User: The target is a YlxQ family RNA-binding protein from Bacillales, and the binder is a nanobody.

Target sequence: MKVGREKWISLLGLAARARELVSGEELVINDIRRKNVYLVLISADASAATAKKIQDKCQHYDIPYKVGADRFVLGSAIGKAERVVIGVKSKGFAGKISDLMDQ

Starting nanobody: QVQLVESGGGLVQAGGSLRLSCAASGFTDGILIRYWYRQAPGKEREWVAAIRVSDSAKRYADSVKGRFTISRDNAKNTVYLQMNSLKPEDTAVYYCNVFRLPGEDDYEFYWGQGTQVTVSA

This is the structural model for those sequences.
Amino acid sequence: MKVGREKWISLLGLAARARELVSGEELVINDIRRKNVYLVLISADASAATAKKIQDKCQHYDIPYKVGADRFVLGSAIGKAERVVIGVKSKGFAGKISDLMDQ
Amino acid sequence: QVQLVESGGGLVQAGGSLRLSCAASGFTDGILIRYWYRQAPGKEREWVAAIRVSDSAKRYADSVKGRFTISRDNAKNTVYLQMNSLKPEDTAVYYCNVFRLPGEDDYEFYWGQGTQVTVSA
């Protein structure tokens, strides 16, 4: 019997309820350009085209990104059906989520 | 005590079919998504199929799309993976997995022990 806890997913849900997230490719790109996000999450099942597009934008505007979970998990955590791209608008949440994902 | 029990693995010729089962017991609530994963020798574990409990929405890895079908029997709390047109590349240990929210913001993955599928040329 094996249980894995994903604390960063739980923290992402808290950030959603605090209204500290933006989600969806176009909205996230807009906030990357404005430097209104401090971390971008990309689902592991994102298409190669979508992943490259978001990663290139993050690199251009010096915004860190992480790849993890899948679109069902990301959607579930933030109260949506599916989500491939999420931007974190809070430095505090962004730092904590990033640290938990690196563990 | 929660348990996931996979069954239905075995040896099969290329082009053949197998049906895997994953019975879940001891889970009273909070199951959000049921998964199948697989791990071939020397490779990382990879996602194969998912079914979302709330609406039965299904997703498949590109490598199995059109050949594998995930389904669910709610009365038995069991998910199935129907594997058709099997290829040697499908040889792996297949794991079922539960993604659940047993309490508020307490997300968990629970893994089964796995069942071996071997597809001979």

Where is the site?

Expert: It lies mainly on the target's helices spanning Ile9 to Arg17 and Arg71 to Ala77, plus nearby loops. Numbering is sequential along each chain, with no antibody scheme. All structures and binding outcomes here are predicted, not measured. Each round is compared with the parent, the best design so far.

User: True or false: asparagine in place of Ala57 in CDR2, with tryptophan in place of Phe109 in CDR3, strengthens binding.

Expert: False; predicted binding is essentially unchanged. Both positions keep their contacts, while Asn57 adds a hydrogen bond to target Glu82 and the larger Trp109 reaches target Val73. These additions bring no evident benefit, so the parent stays.

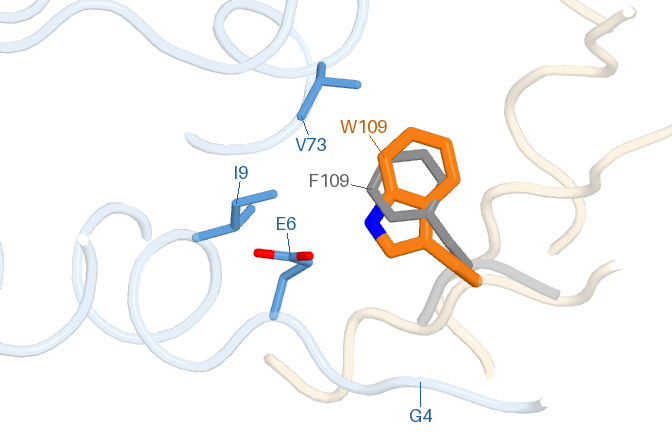
Tryptophan (orange) in place of Phe109 (gray), with target Gly4, Glu6, Ile9 and Val73 in blue. In every panel, a dashed line is a polar contact in that particular model; the text follows the consensus of the predictions, so the two can differ.

User: With phenylalanine in place of Arg52 in CDR2, does the nanobody bind more or less avidly?

Expert: Far less avidly, the prediction suggests. Arg52 rests against target Phe72 and hydrogen-bonds to the backbone of target Ala81. The variant cannot be placed reliably, perhaps because a phenyl ring cannot supply that bond.

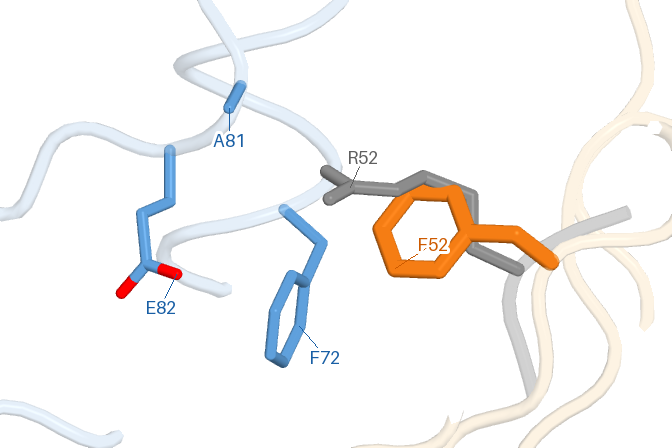
Phenylalanine in place of Arg52, with target Phe72, Ala81 and Glu82.

User: If we put aspartate in place of Glu108 in CDR3, does the binder hold on any differently?

Expert: Not really; the modelled hold is about the same, and the parent stays. The shorter acid still touches target Val3 but loses the salt bridge to target Arg5, suggesting that this bridge matters little.

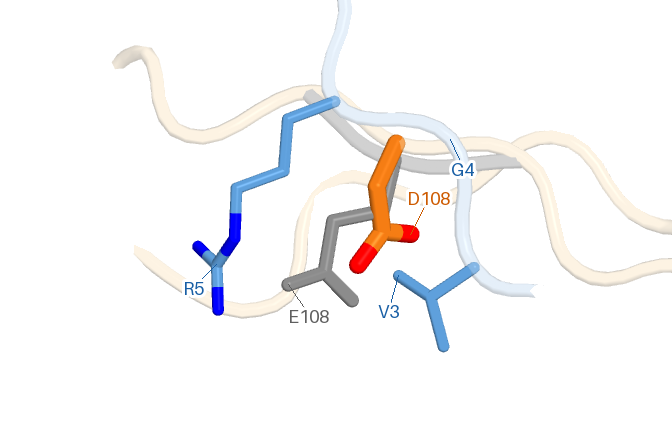
Aspartate in place of Glu108, with target Val3, Gly4 and Arg5.

User: Does arginine in place of Leu32 in CDR1 cost us anything?

Expert: Yes, predicted binding weakens. Either side chain only grazes target Ser76, so the contacts do not explain the loss.

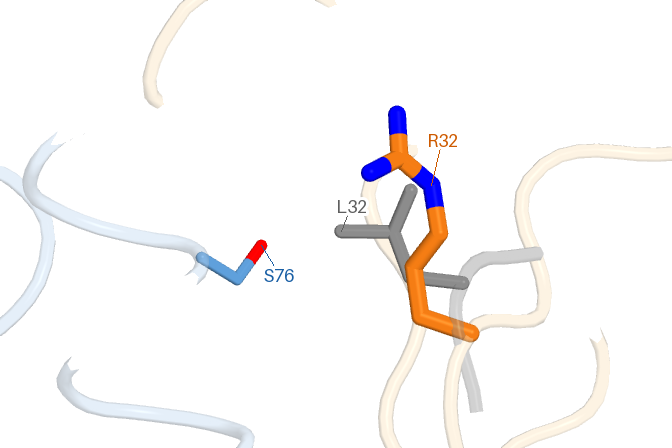
Arginine in place of Leu32, with target Ser76.

User: True or false: arginine in place of Glu108 strengthens binding.

Expert: True, computed binding improves, and this becomes the parent. The contacts offer no clear reason: Arg108 gives up the salt bridge with target Arg5 and lies against it despite their like charges. Binder Phe99 gains contact with target Ile9, but it does so in the aspartate variant too, without benefit.

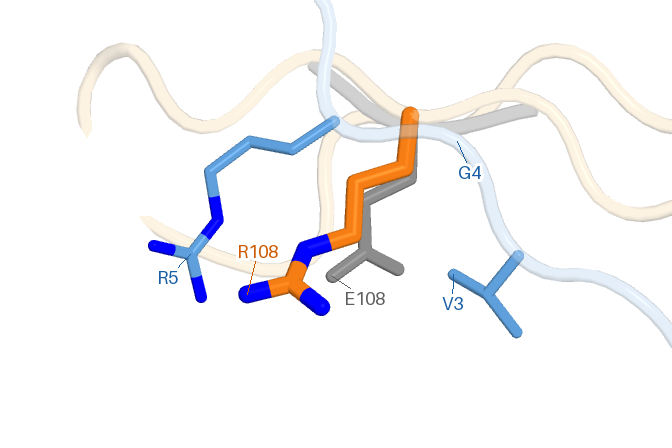
Arginine in place of Glu108, with target Val3, Gly4 and Arg5.

User: With asparagine in place of Arg59 in CDR2, is binding more or less avid?

Expert: Less avid, by prediction. Arg59 forms a salt bridge with target Asp45 and lies along target Arg71 and Phe72. Asn59 keeps the Phe72 contact but offers Asp45 only a hydrogen bond, so charge and reach probably both help here.

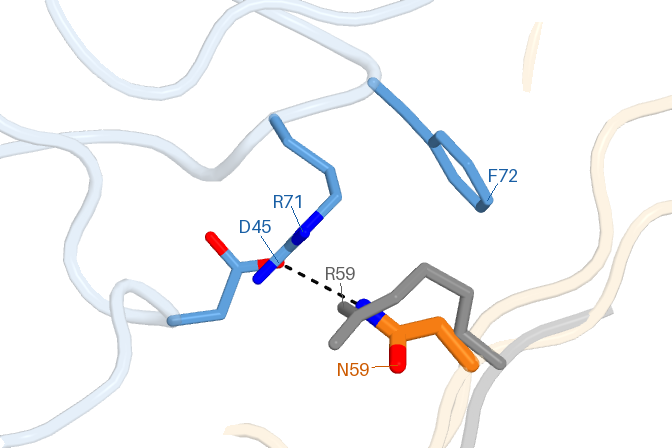
Asparagine in place of Arg59, with target Asp45, Arg71 and Phe72.

User: If we combine leucine in place of Ile33 in CDR1 with glutamate in place of Asp105 and valine in place of Tyr110 in CDR3, does the hold change?

Expert: Yes, it is expected to loosen. Leu33 and Glu105 preserve the earlier contacts, but Tyr110 covers target Met1 and Val3, whereas the smaller valine scarcely reaches Met1. Binder Asp106 also loses its salt bridge to target Arg5. Losing the tyrosine may be responsible, though this round cannot separate the mutations.

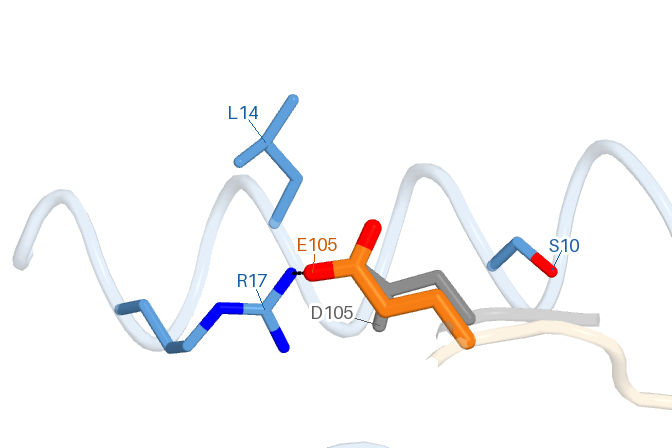
Glutamate in place of Asp105, with target Ser10, Leu14 and Arg17.

User: Is there a cost to phenylalanine in place of Asp105?

Expert: No, it gains predicted binding and is carried forward. The backbone hydrogen bond to target Ser10 remains, and the ring settles against target Gly13, Leu14 and Arg17. Binder Glu104 takes over the aspartate's salt bridge with Arg17. Glycine leaves room on a helix surface, which a flat, nonpolar ring plausibly fills.

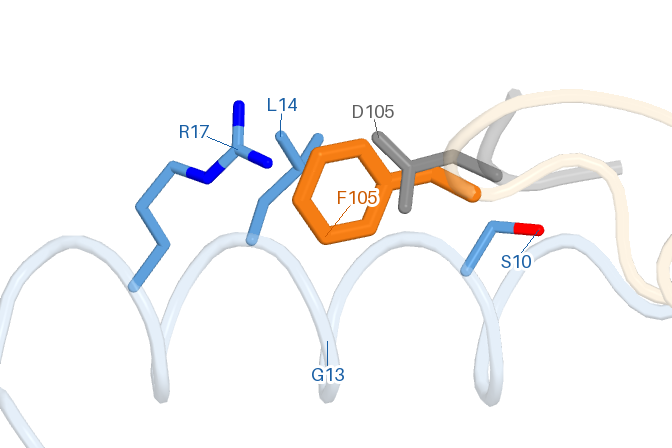
Phenylalanine in place of Asp105, with target Ser10, Gly13, Leu14 and Arg17.

User: True or false: valine in place of Asp106 in CDR3 strengthens binding.

Expert: False; modelled binding gets much weaker. Asp106 pairs with the positive charge of target Arg5, while valine merely brushes target Ser10. The lost salt bridge may matter, as may the effect of a branched side chain on loop shape.

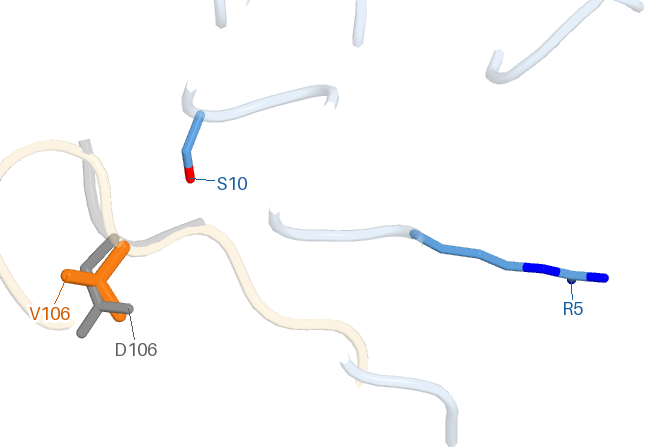
Valine in place of Asp106, with target Arg5 and Ser10.

User: With methionine in place of Arg34 in CDR1 and phenylalanine in place of Tyr107 in CDR3, does it bind more or less avidly?

Expert: More avidly, according to the prediction, and both mutations join the parent. Neither residue at binder position 34 touches the target consistently. Phe107 stays against target Ile9, Ser10 and Ala77, and trades tyrosine's hydrogen bond to the backbone of target Ser76 for packing on that residue. A nonpolar ring may suit this patch, but either mutation could account for the gain.

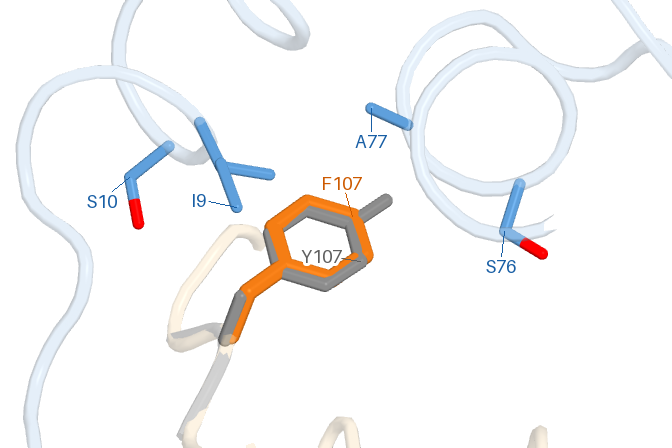
Phenylalanine in place of Tyr107, with target Ile9, Ser10, Ser76 and Ala77.

User: If we put glycine in place of Ser56 in CDR2, does it hold on any differently?

Expert: Not really; computed binding is much as before. Neither residue makes lasting contact with the target, and the parent keeps its serine.

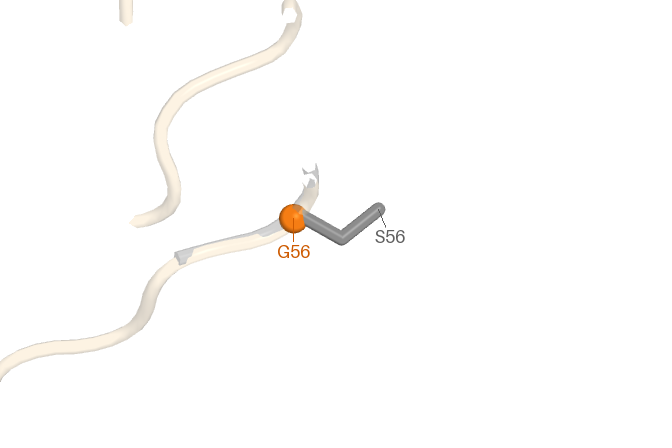
Glycine in place of Ser56, with no target residue near enough to show.

User: Do we lose anything with phenylalanine in place of Leu32, serine in place of Asp106 and tryptophan in place of Phe109?

Expert: Yes, a great deal of predicted binding. Phe32 meets target Ser76 and Trp109 reaches target Val73, but binder Phe107 and Ile33 lose those respective contacts, and the bridge from binder Glu104 to target Arg17 breaks. The bigger rings may displace their neighbours. Asp106 only skims target Ser10 in this parent, as does serine, so any effect of that mutation may come through loop shape.

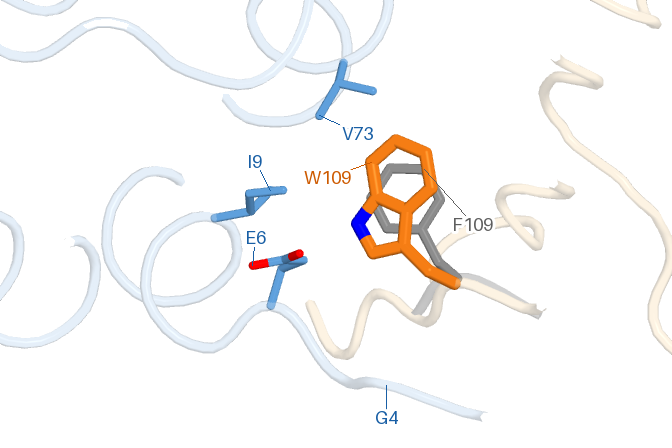
Tryptophan in place of Phe109, with target Gly4, Glu6, Ile9 and Val73.

User: True or false: leucine in place of Ile33, aspartate in place of Phe105 and lysine in place of Phe109 together strengthen binding.

Expert: False; expected binding falls sharply, and there is no trustworthy pose to inspect. In the parent, Ile33 sits on target Phe72 and Val73, Phe105 on the patch around target Gly13, and Phe109 on target Glu6. Exchanging both rings for charges probably removes useful packing, and Asp105 undoes an earlier gain.

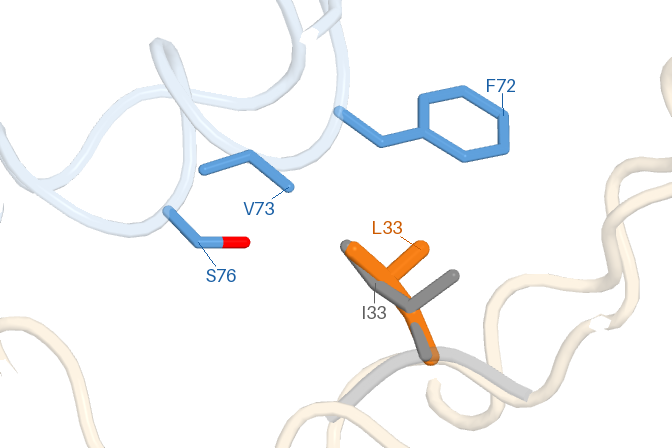
Leucine in place of Ile33, overlaid on the parent's pose, with target Phe72, Val73 and Ser76.

User: With valine in place of Ile33, threonine in place of Lys58 in CDR2 and aspartate in place of Phe105, is binding more or less avid?

Expert: Far less avid in the model. Asp105 recovers its salt bridge to target Arg17 but leaves target Gly13 and Leu14 uncovered. The shorter Val33 no longer reaches target Val73, and Thr58 loses a faint contact with target Phe72. Removing the ring likely contributes, since that exchange matters on its own.

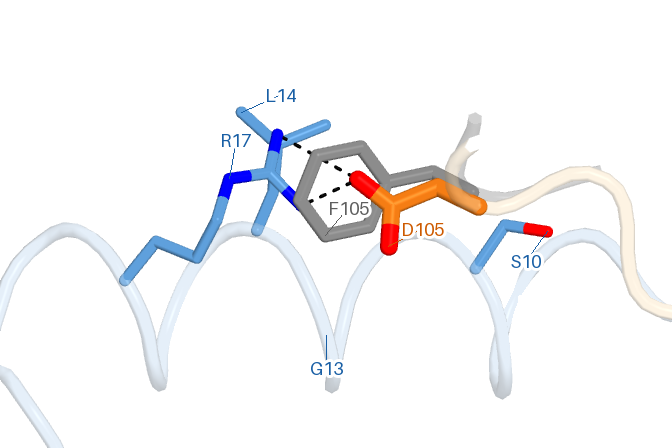
Aspartate in place of Phe105, with target Ser10, Gly13, Leu14 and Arg17.

User: If we put arginine in place of Tyr110, does the hold change?

Expert: Yes, it is predicted to weaken greatly, leaving no dependable pose. Tyr110 lies against target Met1 and Val3, nonpolar side chains that may suit a ring better than a charge. That also fits the loss in the round containing Val110.

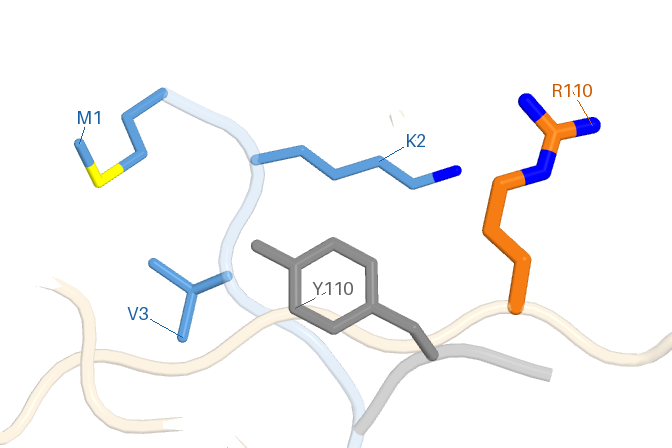
Arginine in place of Tyr110, with target Met1, Lys2 and Val3.

User: Does isoleucine in place of Thr28 in CDR1, with valine in place of Arg100 and leucine in place of Pro102 in CDR3, cost us anything?

Expert: No, computed binding improves, and all three are kept. None of these positions steadily touches the target before or after, so the effect may be indirect, through loop shape. Binder Phe107 shifts its backbone hydrogen bond from target Glu6 to Ser10, binder Phe109 gains target Val73, and framework Val2 and Leu4 leave target Met1. No single mutation can be credited.

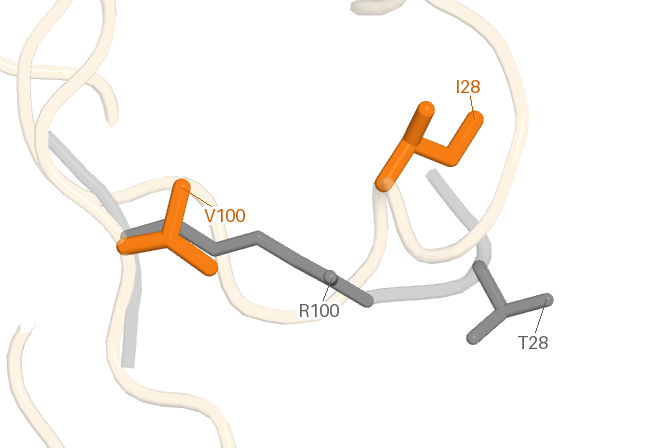
Isoleucine in place of Thr28 and valine in place of Arg100, with no target residue near enough to show.

User: Which design comes out best?

Expert: That latest one, with a confidently modelled interface and far better predicted binding than the start. It carries Ile28, Met34, Val100, Leu102, Phe105, Phe107 and Arg108.

Final nanobody: QVQLVESGGGLVQAGGSLRLSCAASGFIDGILIMYWYRQAPGKEREWVAAIRVSDSAKRYADSVKGRFTISRDNAKNTVYLQMNSLKPEDTAVYYCNVFVLLGEFDFRFYWGQGTQVTVSA

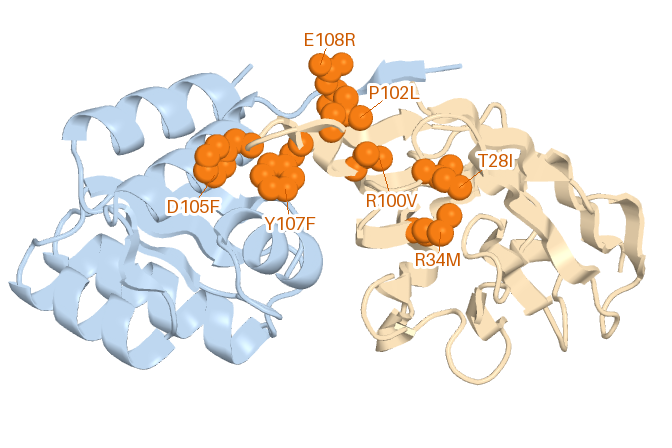
The final complex, with the target pale blue, the binder pale orange and side chains that differ from the start as orange spheres.

User: What does this target want from a binder?

Expert: The predictions favor an aromatic CDR3 across the helices: Phe105 on target Gly13, Leu14 and Arg17, Phe107 on target Ile9, Ser10 and Ala77, and Phe99 and Phe109 on target Ile9 and Val73. Phe105 has the most direct support. Beside them, the binder's nonpolar Ile33 and Ala50 cover target Phe72.

Around that core they favor polar partners: Arg52 for the backbone of target Ala81, Arg59 for target Asp45, Tyr35 for target Asp70 and Glu104 for target Arg17, though the last two are never varied.

They argue against replacing the binder's Arg52, Arg59, Asp106 or Tyr110, even though the latter two lack firm contacts in the final model, and against arginine at position 32 or a return to aspartate at 105. Extra bulk or an added hydrogen bond does not by itself promise better predicted binding.